Designing a minibinder against an HNH endonuclease signature motif containing protein

The surface this binder covers has two parts: a largely hydrophobic helical stretch at the target's N-terminus, and a patch of loops with neighbouring helix and strand residues. The target is an HNH endonuclease signature motif containing protein from Methylobacterium, possibly one domain of it. All structures and binding effects here are computed estimates that experiments would have to confirm.

Target sequence: MHLRILAGAFACLLSTHAFAASDGTEPDPVLTPGAVRTTDRAEIVGTNTAAVRNVSGAEKLAVYRRYGMKGPHDAIPGTDHMAPFEVDHRLPLCAGGSNDIANLWIQASDGPWTFHDKDRLEDRVCAKLKRGLVTVEQAQAVFLGDWKAGYVAEFGDAPRHDGEAAH

Starting binder sequence: MTEEEKKELEEMLEILKELKESDLPQLPKNLYAKRIKYVLENKSAEEGIKELKKILKNAKKKIEEYKEENQ

Structure prediction before any mutation:
Amino acid sequence: MHLRILAGAFACLLSTHAFAASDGTEPDPVLTPGAVRTTDRAEIVGTNTAAVRNVSGAEKLAVYRRYGMKGPHDAIPGTDHMAPFEVDHRLPLCAGGSNDIANLWIQASDGPWTFHDKDRLEDRVCAKLKRGLVTVEQAQAVFLGDWKAGYVAEFGDAPRHDGEAAH
Amino acid sequence: MTEEEKKELEEMLEILKELKESDLPQLPKNLYAKRIKYVLENKSAEEGIKELKKILKNAKKKIEEYKEENQ
């Protein structure tokens, strides 16, 4: 069988909408709609997130399973060396997010939008919340909506990783 | 193309269609699609067909495992 003939037939099927979603840059809206722990500003600002963080190894495994994965790496033949995915809170704890599985998703550690970029946005928004510069509703809307759009709105541009222009 | 090659192509396309129509979340579907695209673009005909069969067999197993784990 000639690979070009197979490539033509596969290309038609592979170009459908079913294969066009992002690679761990956005939570799945059905699996991870987000979940609020609290909307009380005094509680959110007054509580150390380390004291409320509670995601067991068993819960992380359940999140991977919900996303069709067996762990931080999926065992697709020829991909054993790929960068791992990590479990993340859609709505961060520092903005009143929940440990509920509806708030947990698997996030990319490389590519154009990574966990590092979301962490930067979380730090900025949660700092504004602590300083009274945004309401709880405004802070939560950033993450319950499209966080990448929130990043661009906050920083003026998409993230620029160290390797893209400095080197 | 031989009848054997045509049958093999049809079997592979059927698995890919099953993957597309499955209840698997979008992320694993995208990972399979990216790997299949890479093989089609970068491998020799003999090596590529061998690798595609492994990938599609793996995908079929994952579809069934997901059904069992999320039923």

The binder has 71 residues in three helices. Its first helix lies along target residues Met1 to Phe19, while the second and third reach both parts of the surface.

1. The Gln26 to Lys variant looks, in prediction, like a far worse binder than the starting design. Gln26, in the second helix, hydrogen bonds to the backbone of target Ala18 and rests against Ala21. Lysine replaces a neutral amide with a longer, charged group that may fit poorly, though the variant cannot be placed reliably enough to tell.

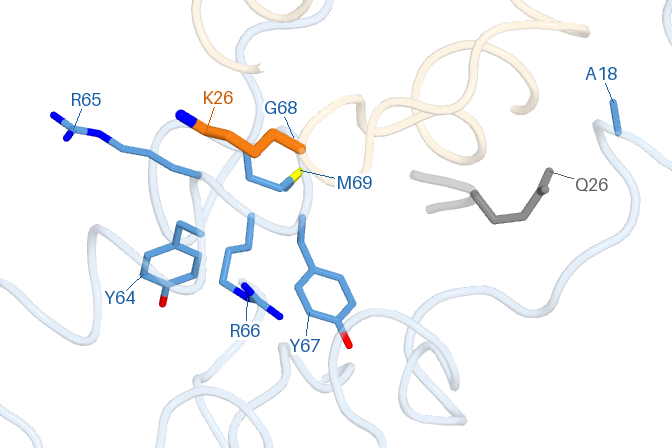
Gln26 to Lys overlaid on the earlier pose, with the old side chain gray, the new one orange, and target residues including Ala18 and Tyr67 blue. Dashes in these pictures mark polar contacts in a single prediction; the text goes by what most predictions agree on, which may be fewer bonds.

2. By the model's reckoning, the Asn58 to Asp variant is a weaker binder than the starting design. From the third helix, Asn58 hydrogen bonds to the backbone of target Ala75 and touches Pro77. The new pose is uncertain, but aspartate cannot donate a hydrogen bond as asparagine can, which may explain the decline.

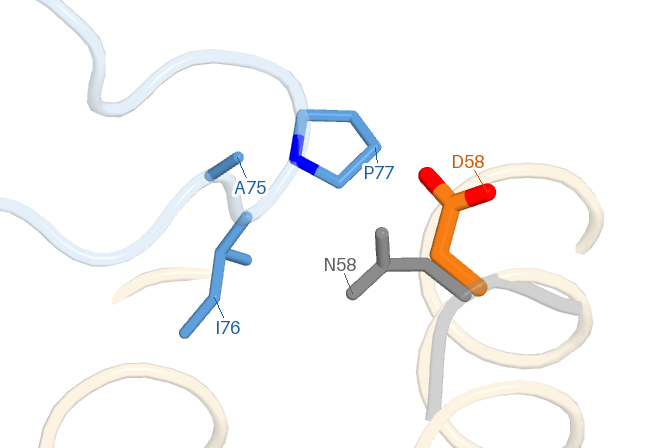
Asn58 to Asp overlaid on the earlier pose, beside target Ala75, Ile76 and Pro77.

3. A substitution is made in the third helix: Ala45 to Val. The predicted outcome is a large decline in binding. Alanine only grazes target Met1 and Leu3, and the variant finds no dependable pose. Branched valine may crowd this spot or suit the helix poorly.

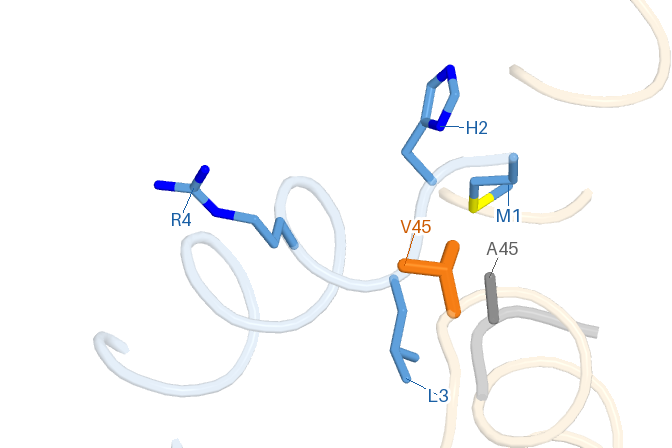
Ala45 to Val overlaid on the earlier pose, near target Met1 to Arg4.

4. If Pro25 changes to Leu, the complex is expected to form far less readily. This loop proline sits against target Leu31, Tyr67 and Gly68. Leucine is also hydrophobic yet leaves the placement unresolved, suggesting that the ring's shape or rigidity matters.

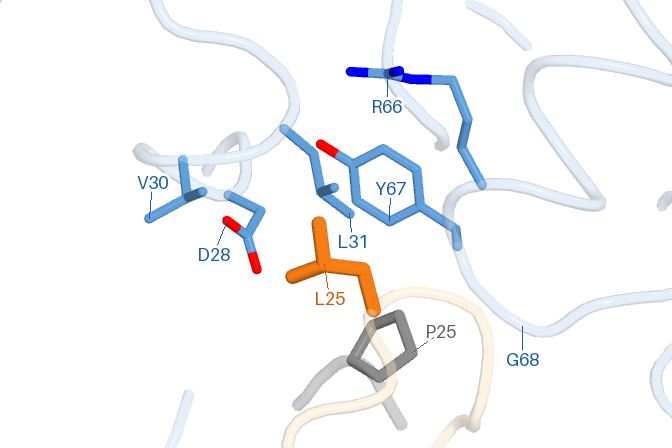
Pro25 to Leu overlaid on the earlier pose, by target Leu31, Tyr67 and Gly68.

5. After Ile55 to Leu, the binder is predicted to bind much more loosely, with no clear pose. Ile55, in the third helix, merely brushes target Pro77, so its contacts do not explain the loss.

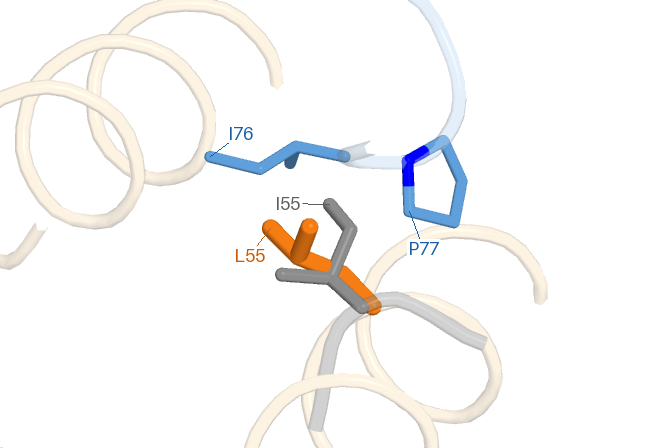
Ile55 to Leu overlaid on the earlier pose, near target Ile76 and Pro77.

6. Swapped into the starting design, Met12 to Trp leaves computed binding about the same. Both side chains reach from the first helix to target Leu6 and Phe10, so the larger ring finds no new partner. Elsewhere, binder Leu16 leaves target Phe19, and binder Arg35 loses its hydrogen bond to target Pro77. Methionine stays.

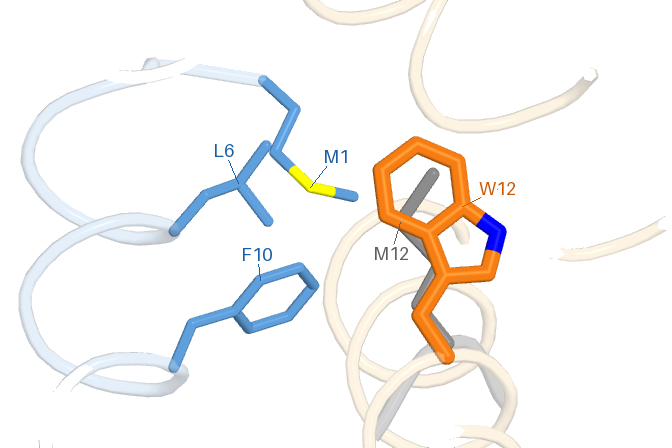
Met12 to Trp with target Met1, Leu6 and Phe10.

7. The Leu27 to His variant is modelled as a worse binder than the starting design, which is still the best so far. Leu27, in the second helix, nestles against target Asp23, Phe85 and Ile106. Polar histidine probably suits this mostly hydrophobic site less well, although its own placement is doubtful.

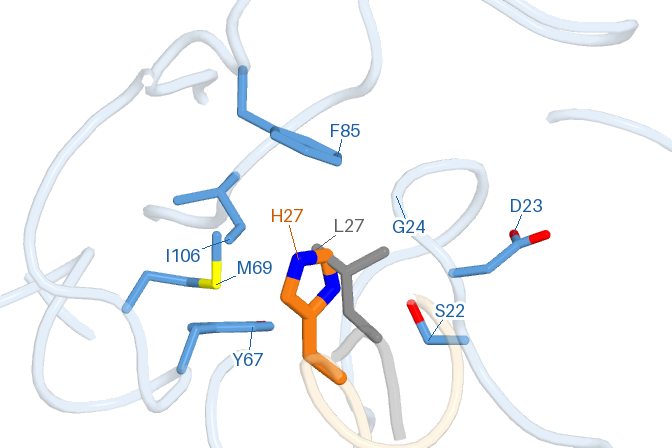
Leu27 to His with target Asp23, Tyr67, Phe85 and Ile106.

8. By the model's reckoning, the Ala45 to Asp variant is a stronger binder, and it becomes the best design so far. Where alanine hardly reached the target, aspartate lies against His2 and hydrogen bonds to it and to the backbone of Leu3. These bonds, unavailable to valine, plausibly outweigh the hydrophobic contacts lost elsewhere, such as binder Leu56 with target Phe10.

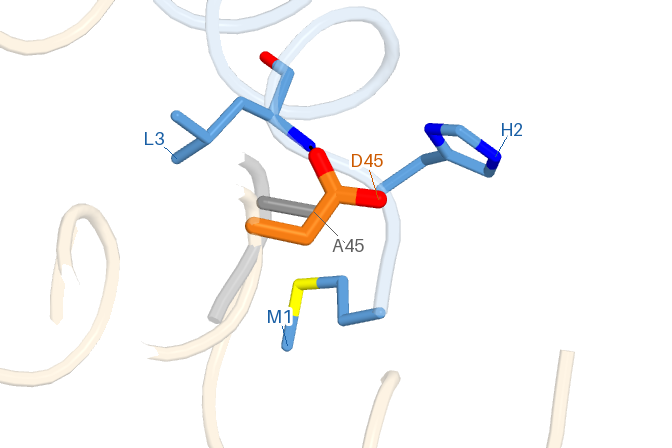
Ala45 to Asp with target Met1, His2 and Leu3.

9. Three substitutions are made together: Pro28 to Gly, Lys37 to Tyr and Asp45 to His. The predicted outcome is a steep decline, with no trustworthy pose, and none is kept. In the second helix, Pro28 had touched target Tyr67 and Gly68, and Lys37 target Leu14. Losing that packing or the aspartate's hydrogen bonds could hurt, but the effects cannot be separated.

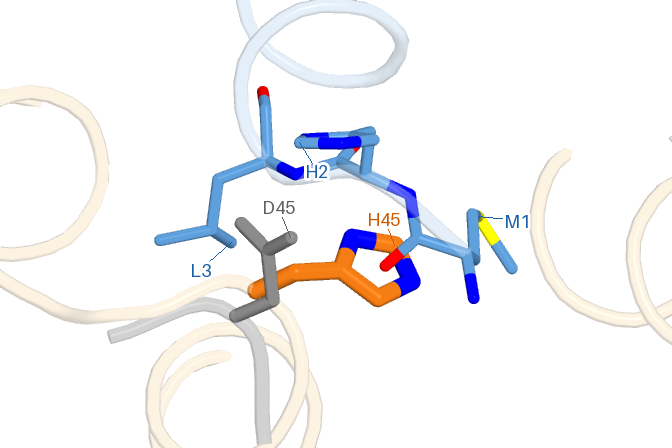
Asp45 to His overlaid on the earlier pose, beside target Met1, His2 and Leu3.

10. If the binder takes Leu13 to Glu, Gln26 to Lys and Asn30 to Gly, its complex is expected to form more readily, and all three carry forward. Glu13, in the first helix, keeps leucine's contacts with target Ala9 and Phe10. Lys26 gives up target Ala21 and only skims Ser22 and Asp28, while binder position 30, already marginal by now, stays so. These contacts do not explain the gain. Lys26 fared badly alone in design 1, so its effect appears to depend on the surrounding sequence.

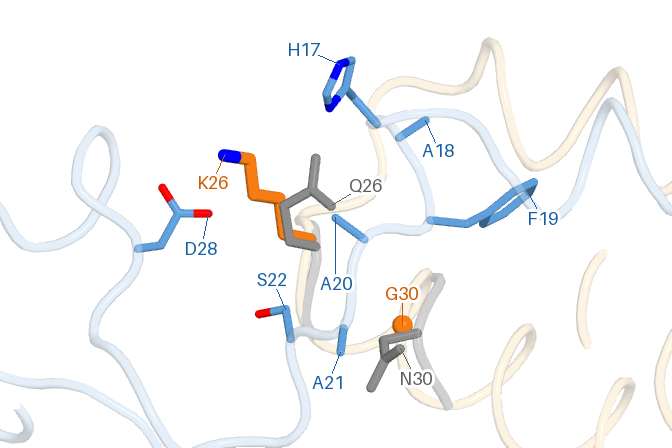
Gln26 to Lys and Asn30 to Gly with target Phe19, Ala21, Ser22 and Asp28.

11. After Tyr66 to His, predicted binding is looser than in the best design so far. Tyr66, late in the third helix, hydrogen bonds to the backbone of target Arg66 and leans on Gly68. Histidine, probably too short, makes no lasting contact, and new contacts around target Ala21 and Ser22 do not appear to compensate.

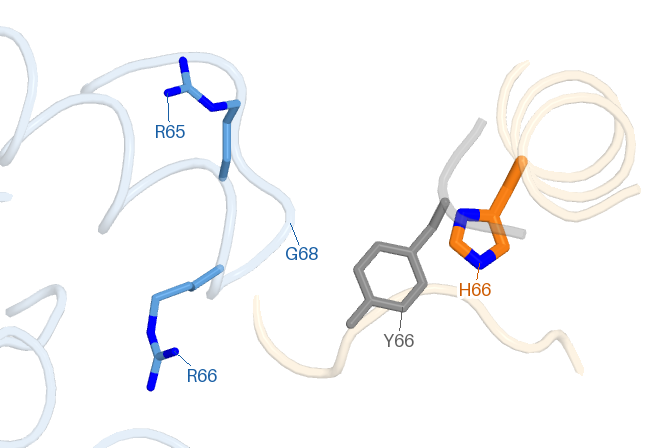
Tyr66 to His with target Arg65, Arg66 and Gly68.

12. Swapped into the best design so far, Pro28 to Met boosts computed binding and is kept. Proline by now touches only target Gly68, whereas the longer, flexible methionine also reaches Met69. This added hydrophobic packing may account for the gain, along with a new hydrogen bond from binder Lys37 to the backbone of target Leu14.

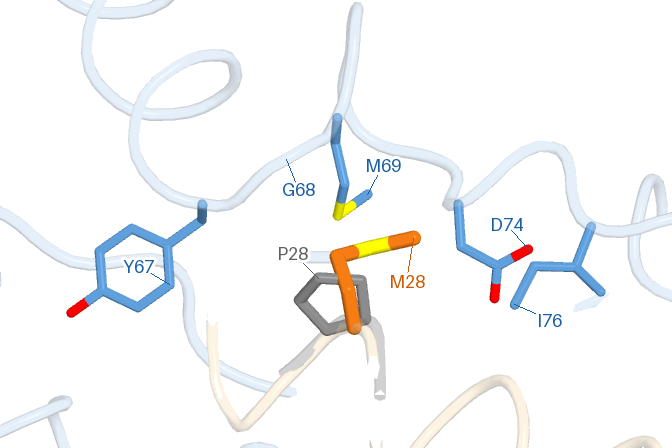
Pro28 to Met with target Tyr67, Gly68 and Met69.

13. The variant with Leu19 to Val, Met28 to Thr and Tyr32 to Thr looks far worse in the model than the best design so far. Val19, in the first helix, still meets target Phe19. Thr28 trades packing against target Gly68 and Met69 for a hydrogen bond to the Tyr67 backbone, and Thr32 scarcely reaches target Ile76, which tyrosine covered. Lost bulk is a plausible cause, though no single substitution can be blamed.

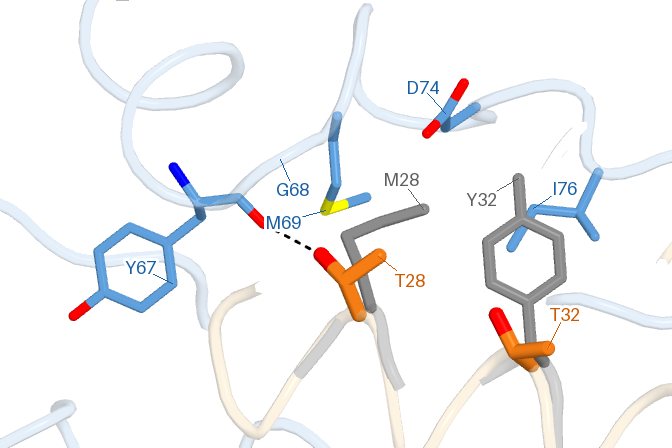
Met28 to Thr and Tyr32 to Thr with target Tyr67, Met69 and Ile76.

14. By the model's reckoning, the Leu16 to Phe variant is about as good a binder as the best design so far. From the first helix, the ring keeps target Phe10 and Leu13 but loses Leu14. Nearby hydrophobic contacts reshuffle without apparent net benefit, and leucine stays.

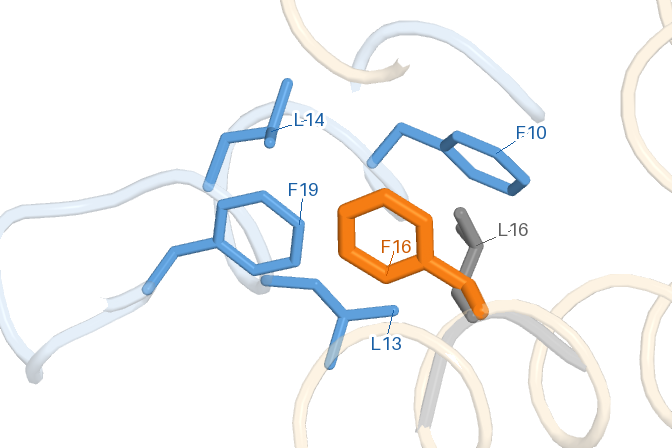
Leu16 to Phe with target Phe10, Leu13, Leu14 and Phe19.

15. A substitution is made in the third helix: Tyr66 to Ser. The predicted outcome is a large decline. Like histidine, serine holds neither target Arg66 nor Gly68, and binder Pro25 also slips off that glycine. The greater loss with the smaller side chain supports the idea that reach matters here.

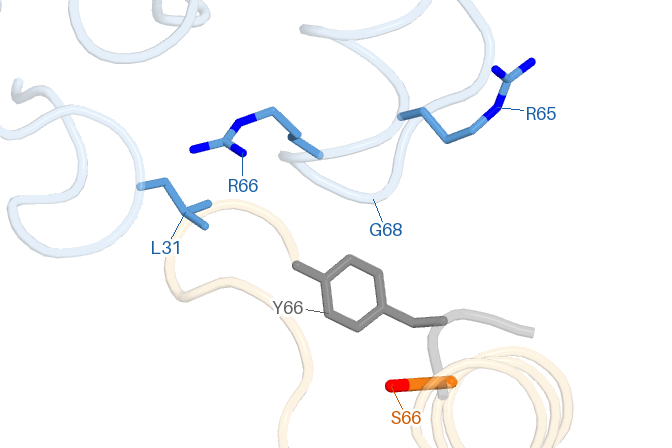
Tyr66 to Ser with target Leu31, Arg65, Arg66 and Gly68.

16. If Lys34 changes to Glu, the complex is expected to form far less readily. Neither residue holds a persistent target contact from this second-helix position, so direct contacts offer no explanation. Lys34 did pair with target Asp23 in the starting design, making charge repulsion a possibility. The salt bridge from binder Glu65 to target Lys70 also disappears.

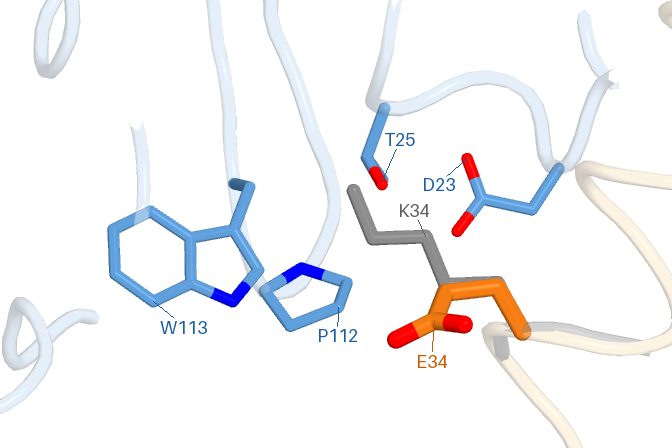
Lys34 to Glu, with the old binder overlaid on the new pose, near target Asp23, Thr25, Pro112 and Trp113.

17. After Pro25 to Val, the binder is predicted to bind much more loosely than the best design so far. Proline still rests on target Leu31, Tyr67 and Gly68, whereas valine, like leucine, yields no settled pose. The ring may hold the loop in a shape that fits this patch.

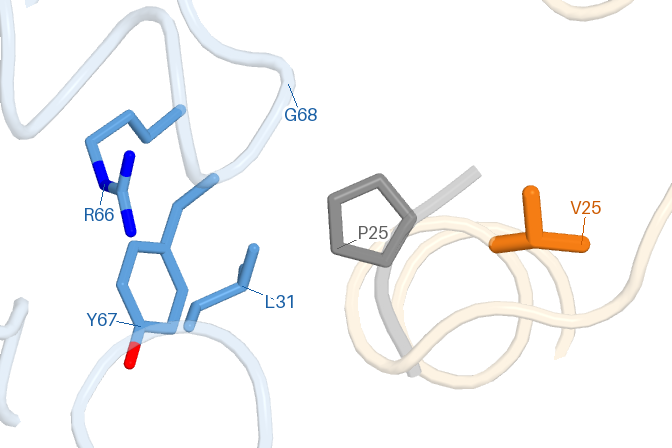
Pro25 to Val overlaid on the earlier pose, by target Leu31, Tyr67 and Gly68.

The best overall is design 12, which has a confidently modelled interface and is predicted to bind far better than the start. It carries Leu13 to Glu, Gln26 to Lys, Pro28 to Met, Asn30 to Gly and Ala45 to Asp.

Final binder sequence: MTEEEKKELEEMEEILKELKESDLPKLMKGLYAKRIKYVLENKSDEEGIKELKKILKNAKKKIEEYKEENQ

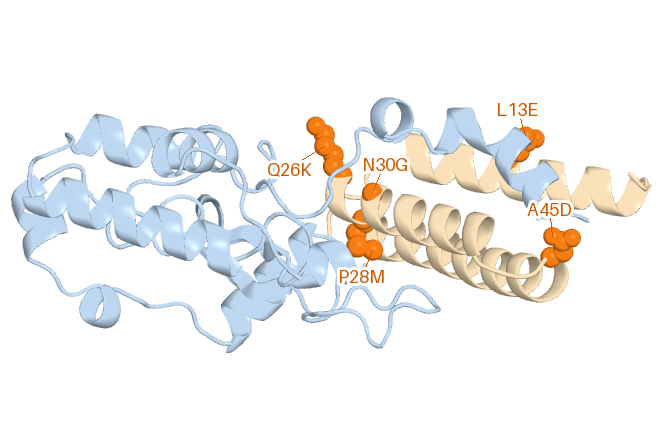
The whole final complex, with the target pale blue, the binder pale orange, and side chains that differ from the start as orange spheres.

Along the target's N-terminal helical stretch, the predictions favor a hydrophobic binder face built from Leu9, Met12, Leu16, Leu19, Ile36 and Leu40, with no benefit from larger aromatics at 12 or 16. At position 45 they favor aspartate, which can hydrogen bond to target His2 and Leu3.

Across the loop patch, they favor a binder with rigid Pro25, substantial packing side chains at Leu27, Met28 and probably Tyr32, an amide at 58, and a tyrosine at 66 to reach the target backbone. They argue against valine at 45, histidine at 27, leucine at 55, smaller residues at 66, negative charge at 34 or 58, and replacing Pro25.